Mutations in a nanobody designed against the toxin RelE

The target was the bacterial addiction module toxin RelE: MRVISRKILRDFYSIPKYSDSKIPIEVWFKETSKAFWKSPSDIKEKYRNASFLKDNRIIFNIHGNKYRLIVKIHYNLQTVFIRFIGTHEQYDKIDAEVI

The starting nanobody, numbered sequentially along its chain, was: EVQLQASGGGLVQAGGSLRLSCAASGRTFSIYAMAWFRQAPGKEREFVTAISGTKGSTSYTDSVKGRFTISRDNAKNTVYLEMNSLKPEDTAVYYCATPRIPLDPDEFTAGIAAYWGQGTQVTVSS

The predicted pose of the binder on its target:
């Protein structure tokens, strides 16, 4: 799938206090870039701990429970839009359904 | 999409004051830092100040500390820059910006900014 945009991910793990997210984020990016996900079931098969919201929004856990990655998926375009990347504490302060 | 509208620039005498505004639309404003950058003729765009989204913490470049104050009004989706004791070297186009990641004000660089307002000219005459 096409991931829009890798720059937001690189900017995040380039901040020193988030540097331990680099390898887990790059693993997720590589796997997602190669994937042909047709439905939520395909994602659940790879990412059992992912949460599924309305409007094709998905919450991934990155680096255990430390980071949250929220995406919006357009299956017909084979495109993943990055909506949010942050710590668990930062995630608790946002509305995942609208961000 | 995020849109930023900067306003409030003008011509002012040295020692004078101005208040800039940056109105944001298109997403939840309150969780993201907002920053002011400026660009003088022939110079690189430079960081001026930033304010956090949730904690109200701030960062200032050394040359404006004690003279400039950043604030935000989340109800109006607006960030303000109160500029006091203005100097001719403060003459620049002032830009507001916001990132796509959570960050602290001292981590805000031009390279991390994702959305930019149109600039507002500030001219300080001697």
């Amino acid at each position: 799938m096409r991931v829009i945009s890798r720059k937001i991910l690189r900017d995040f793990y380039s901040i020193p206090k988030y540097s331990d997210s680099k390898i887990p984020i790059e693993v997720w990016f590589k796997e997602t870039s190669k994937a042909f996900w047709k439905s939520p079931s395909d994602i659940k098969e790879k990412y059992r701990n992912a949460s599924f919201l309305k409007d094709n929004r998905i919450i991934f856990n990155i680096h255990g429970n430390k980071y949250r990655l929220i995406v919006k998926i357009h299956y017909n375009l084979q495109t993943v839009f990055i909506r949010f990347i942050g710590t668990h504490e930062q995630y608790d302060k946002i509305d995942a359904e609208v961000i | 999409e995020v849109q930023l509208q900067a306003s409030g620039g003008g011509l002012v005498q040295a020692g004078g004051s101005l208040r800039l505004s940056c109105a944001a639309s298109g997403r939840t404003f309150s969780i993201y830092a907002m920053a002011w950058f400026r660009q003088a003729p022939g110079k690189e765009r430079e960081f001026v100040t930033a304010i956090s989204g949730t904690k109200g913490s701030t960062s200032y470049t050394d040359s404006v500390k004690g003279r400039f104050t950043i604030s935000r009004d989340n109800a109006k989706n607006t960030v303000y820059l109160e500029m006091n004791s203005l100097k001719p070297e403060d003459t620049a186009v002032y830009y507001c910006a916001t990132p796509r990641i959570p960050l602290d004000p001292d981590e805000f660089t031009a390279g991390i900014a994702a959305y930019w307002g149109q600039g507002t000219q500030v001219t300080v005459s001697s």

All structures and binding outcomes described here were computed, and no experimental measurement supports them.

The first variant changed binder Asp104 to Asn in CDR3, and the starting design was predicted to remain the better binder. Aspartate had formed a salt bridge with target Lys17, whereas asparagine made only a hydrogen bond to it. Since the two side chains are similar in size, the lost charge was the likely cost.

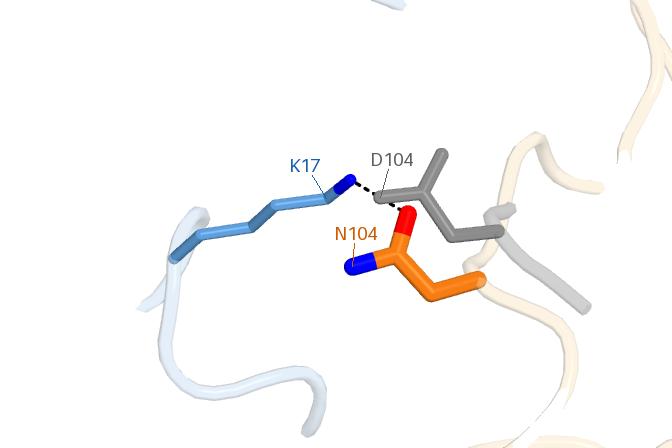
Asp104 to Asn beside target Lys17, with the old side chain in gray, the new one in orange and the target in blue. Only one of the repeated predictions is pictured each time, with dashes for its possible hydrogen bonds; only those that persist from model to model count as bonds in the text.

Mutating binder Tyr32 to Gln in CDR1 yielded a nanobody expected to grip RelE far less firmly than the starting design. Tyrosine had only grazed target Phe84 and Ile99, and glutamine made no lasting contact. So small a loss hardly explained the result; the ring may have supported the binder's own loops.

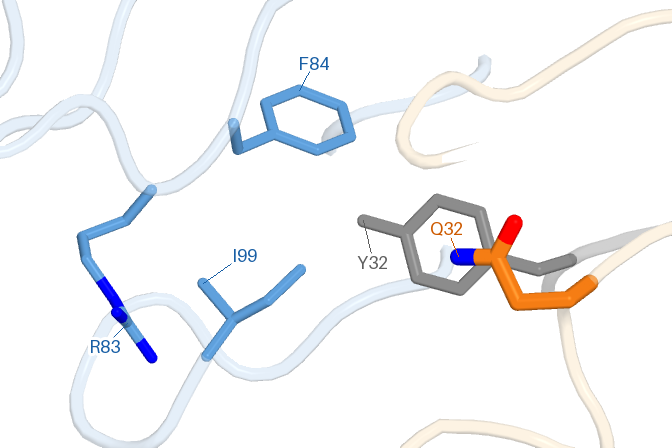
Tyr32 to Gln, with target Arg83, Phe84 and Ile99.

Changing binder Ile112 to Pro in CDR3 was predicted to reduce affinity sharply relative to the starting design. Isoleucine had lightly brushed target Lys7 and Asp11, and the variant could not be placed reliably on RelE. Proline restricts the backbone and may have distorted the loop.

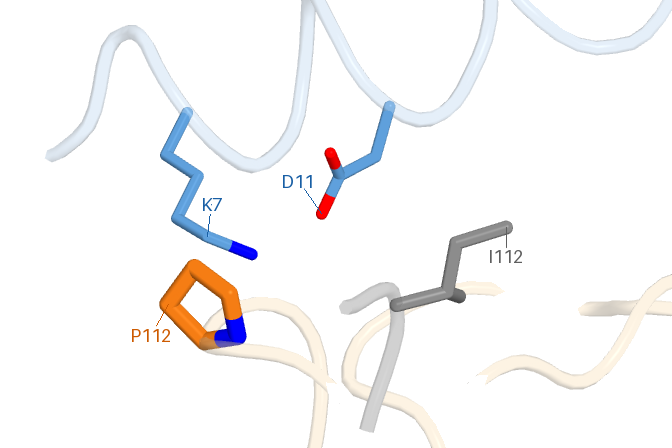
Ile112 to Pro, laid onto the earlier design's pose, with target Lys7 and Asp11.

With binder Ile112 mutated to Arg instead, the starting design remained by far the better predicted binder. Arginine exchanged the faint contacts with target Lys7 and Asp11 for a hydrogen bond to target Ser14. That bond apparently did not make up for placing a long, charged side chain here.

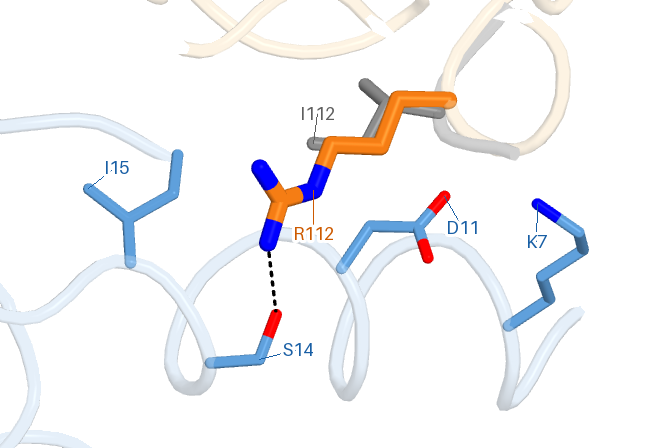
Ile112 to Arg, with target Lys7, Asp11, Ser14 and Ile15.

Pairing binder Arg100 to Tyr with Glu107 to Ile in CDR3 gave a nanobody modelled to hold RelE far less firmly than the starting design. Binder Arg100 had rested against target Ile8, while binder Glu107 had met target Ile15 and formed a salt bridge with Lys17. No dependable bound arrangement emerged, and the effects of the two mutations could not be separated.

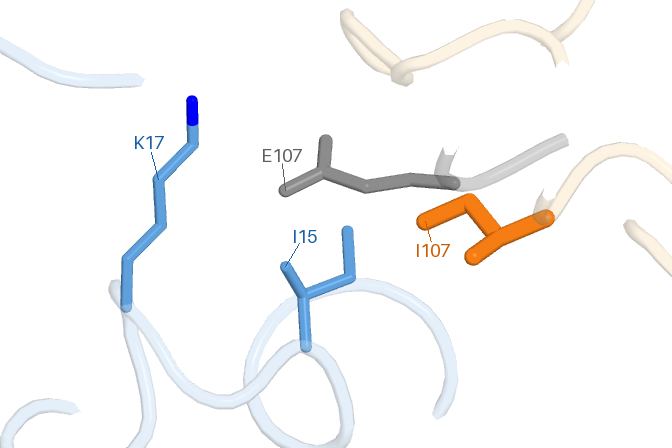
Glu107 to Ile, with target Ile15 and Lys17.

The binder mutations Tyr32 to Asn and Thr54 to Asn, the latter in CDR2, were together predicted to lower affinity relative to the starting design. Position 32 lost its light contact with target Phe84 and Ile99, and position 54 still only skimmed target Lys93. Binder Lys55 now lay near that lysine, so repulsion may have added to the loss of the ring.

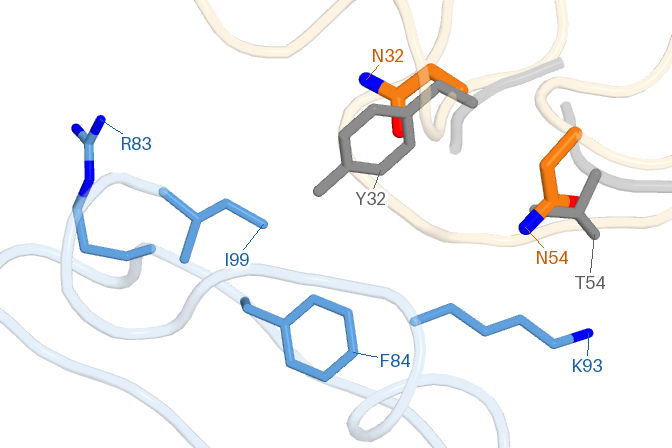
Tyr32 to Asn and Thr54 to Asn, with target Arg83, Phe84, Lys93 and Ile99.

When binder Thr54 was changed to Trp, the starting design was again computed to bind better. Tryptophan lay more fully against target Lys93 than threonine had, but the backbone hydrogen bond from binder Gly111 to target Lys7 disappeared. The bulky ring may have gained its contact by shifting the rest of the interface.

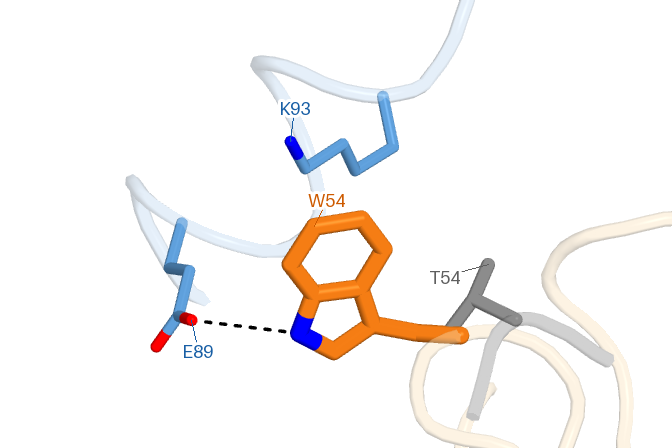
Thr54 to Trp, with target Glu89 and Lys93.

Combining binder Pro102 to Tyr with Leu103 to Glu in CDR3 yielded a nanobody expected to grip RelE far less firmly than the starting design. Proline had sat against target Phe84 and Gln90, and leucine had just reached target Ile15. The variant's position on RelE was uncertain, and the bulkier ring, the new charge or both could have been responsible.

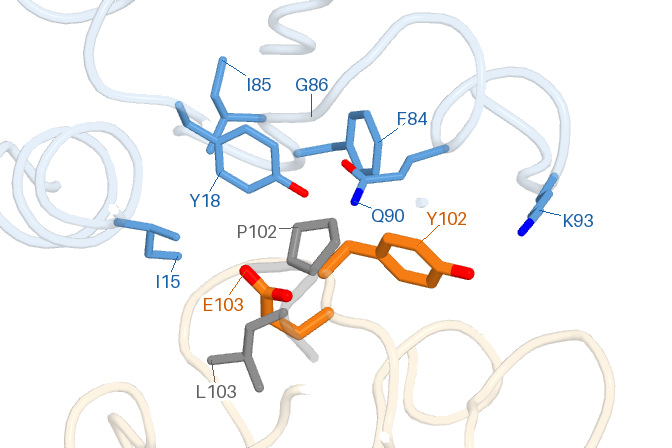
Pro102 to Tyr and Leu103 to Glu, with target Ile15, Tyr18, Phe84 and Gln90.

Mutating binder Gly111 to Arg in CDR3 was predicted to enhance affinity over the starting design. Arginine kept the backbone hydrogen bond to target Lys7 and added a salt bridge with target Asp11, while the backbone of binder Pro102 gained a hydrogen bond to target Tyr18. Pairing the aspartate of this target helix with a positive charge probably helped, and the variant became the best design so far.

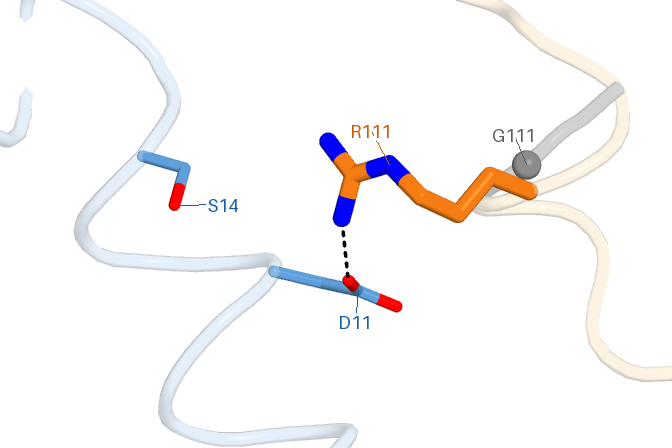
Gly111 to Arg, with target Asp11 and Ser14.

When binder Ile101 to Trp was added in CDR3, the best design so far remained much the better predicted binder. Isoleucine had nestled against target Ile8, Asp11 and Phe12 on the helix, and no reliable complex was obtained with tryptophan. The ring was probably too large for that space.

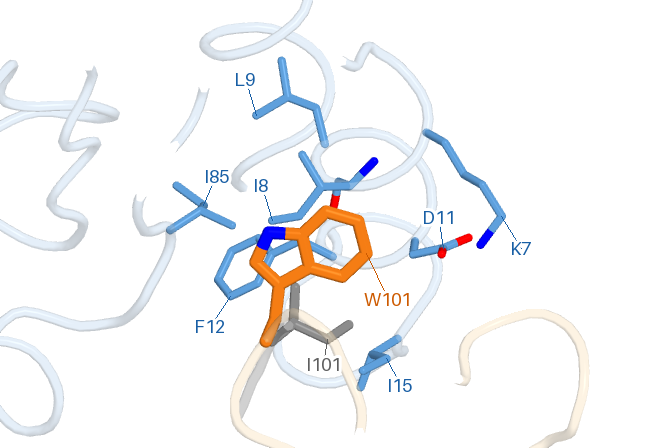
Ile101 to Trp, laid onto the earlier design's pose, with target Ile8, Asp11 and Phe12.

Changing binder Ile112 to His gave a nanobody modelled to hold RelE about as firmly as the best design so far. In the presence of binder Arg111, isoleucine lay against target Asp11, and histidine did likewise. Binder Pro102 gained contact with target Phe12 while binder Glu107 lost its salt bridge with target Lys17, changes that may have offset each other. The mutation was not kept.

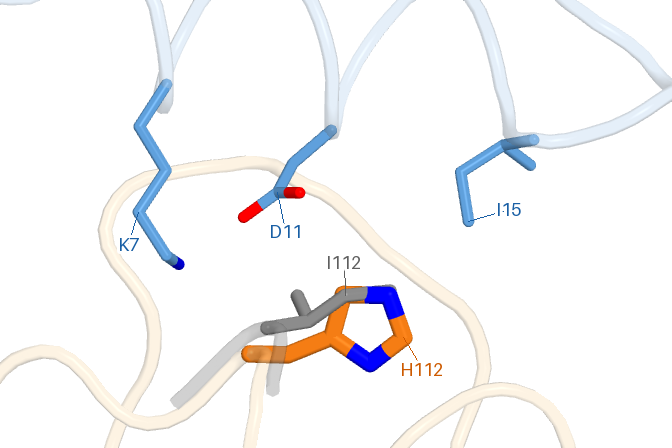
Ile112 to His, with target Lys7, Asp11 and Ile15.

The binder mutation Pro99 to Thr in CDR3 was predicted to raise affinity above that of the best design so far. Neither residue touched RelE consistently, so local contacts did not explain the gain. In CDR1, binder Arg27 gained a hydrogen bond to the backbone of target Val98, and binder Phe29 settled against that valine. Arg27 also approached the like charge of target Arg57, and the bond from binder Pro102 to target Tyr18 was lost. Removing the proline may have let the loops seat better overall, and Thr99 was carried forward with Arg111.

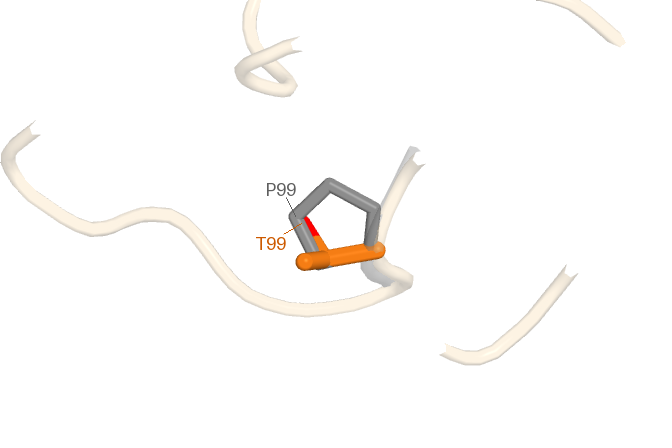
Pro99 to Thr, with no target residue near enough to be drawn.

With binder Thr54 to Ile and Leu103 to Ile made together, the best design so far was predicted to be outperformed. Ile54 pressed against target Lys93, which threonine had only skimmed, and Ile103 kept leucine's contact with target Ile15. The backbone hydrogen bond from binder Pro102 to target Tyr18 returned. A moderately sized nonpolar residue may have suited the lysine's hydrocarbon stem better than asparagine or tryptophan, though neither mutation could be credited alone. Both were retained.

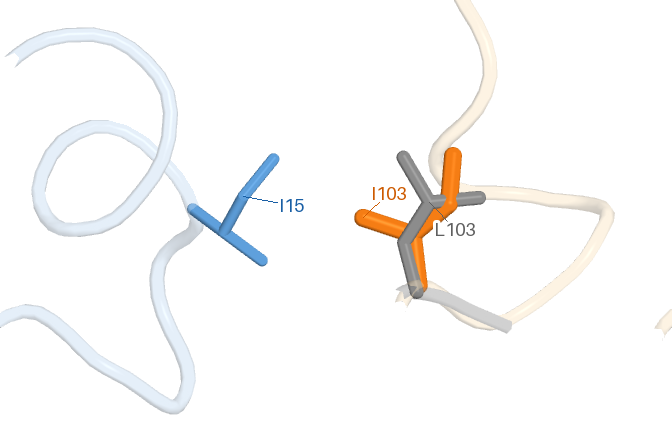
Leu103 to Ile, with target Ile15.

Mutating binder Ser30 to Tyr in CDR1 along with Pro102 to Leu produced a nanobody expected to grip far less firmly than the best design so far. Position 30 made no lasting contact in either form. Leu102 still met target Phe84 and Gln90, but its backbone bonded to Gln90 instead of Tyr18. Binder Thr28 gained contact with target Ile99, and the backbone of binder Ala113 bonded to target Lys7. However, binder Phe29 left target Val98 and Ile99, and binder Glu1 lost a salt bridge with target Arg83. Both variants lacking Pro102 fared badly, suggesting that its rigidity mattered, although each carried a second mutation.

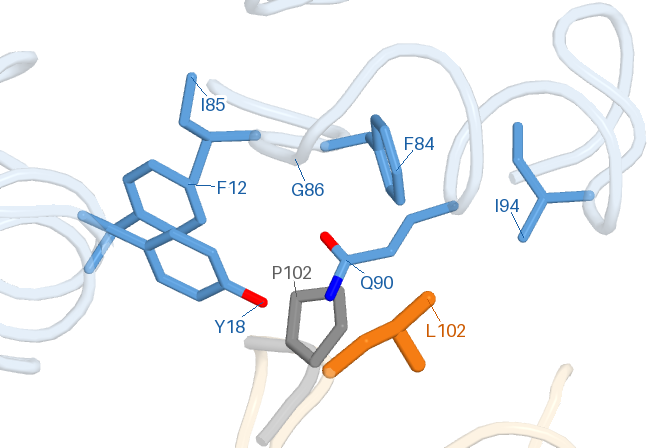
Pro102 to Leu, with target Phe12, Tyr18, Phe84 and Gln90.

Changing binder Ile103 to Gln was predicted to reduce affinity greatly compared with the best design so far. Isoleucine had lain against target Ile15, and the variant had no well-defined position on RelE. As with the earlier glutamate, a polar side chain probably suited this nonpolar contact poorly.

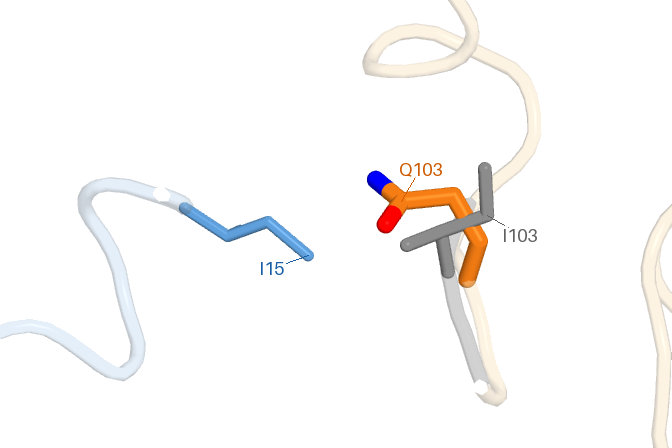
Ile103 to Gln, with target Ile15.

After binder Arg100 was mutated to His, the best design so far was computed to remain much the stronger binder. Histidine kept the contact with target Ile8 but lost arginine's hydrogen bond to the backbone of target Arg83. The links from binder Glu1 to target Arg83 and from binder Arg27 to target Val98 also vanished. These losses apparently outweighed the relief of having fewer positive charges near target Arg83 and Arg57.

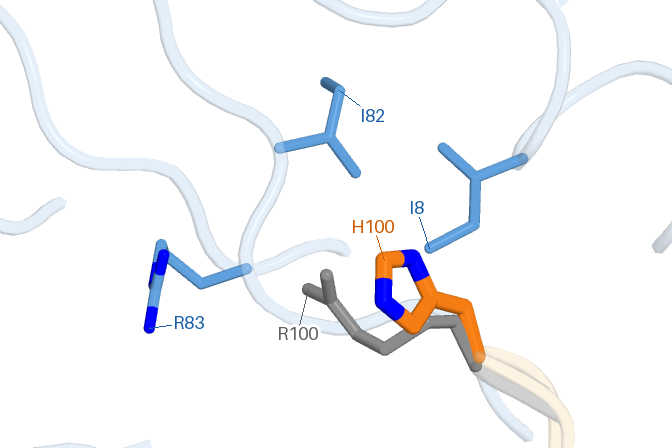
Arg100 to His, with target Ile8, Ile82 and Arg83.

The best design overall carried Thr54 to Ile, Pro99 to Thr, Leu103 to Ile and Gly111 to Arg. It was predicted to bind far better than the starting design, with a confidently modelled interface. Its sequence was: EVQLQASGGGLVQAGGSLRLSCAASGRTFSIYAMAWFRQAPGKEREFVTAISGIKGSTSYTDSVKGRFTISRDNAKNTVYLEMNSLKPEDTAVYYCATTRIPIDPDEFTARIAAYWGQGTQVTVSS

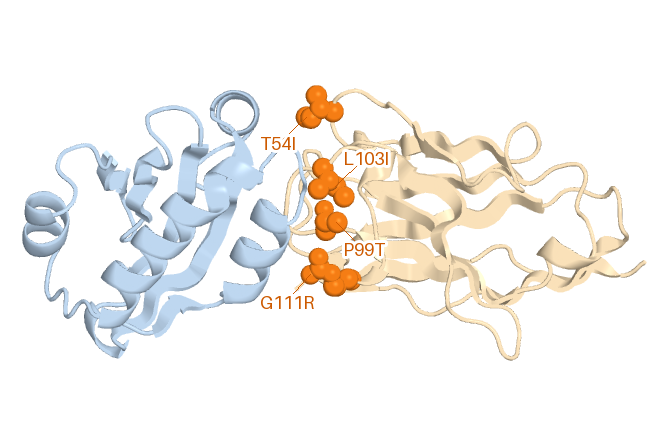
The final complex, with RelE in pale blue, the nanobody in pale orange and the mutated side chains as orange spheres.

The predictions favored an interface carried mainly by CDR3. Compact nonpolar residues formed its centre, with binder Ile101 against target Asp11 and Phe12, Pro102 against target Phe84 and Gln90, and Ile103 against target Ile15. Complementary charges flanked them, with binder Asp104 and Glu107 facing target Lys17 and binder Arg111 facing target Asp11. Binder Arg100 reached both target Ile8 and the backbone of Arg83. Threonine was preferred to proline at binder position 99, and position 112 accepted isoleucine or histidine. Beyond CDR3, the favored design kept Tyr32 and placed nonpolar side chains at binder position 29 against target Val98 and Ile99, at 31 against target Gln90 and Ile94, and at 54 against target Lys93.

The predictions argued against tryptophan at binder positions 54 and 101, polar residues at 103, amides at 32 and 104, histidine at 100, and proline or arginine at 112. Replacing binder Pro102 or Glu107 also looked unfavorable, though only paired mutations tested this. A new local contact was not enough by itself, since several variants gained one and were still predicted to bind less well.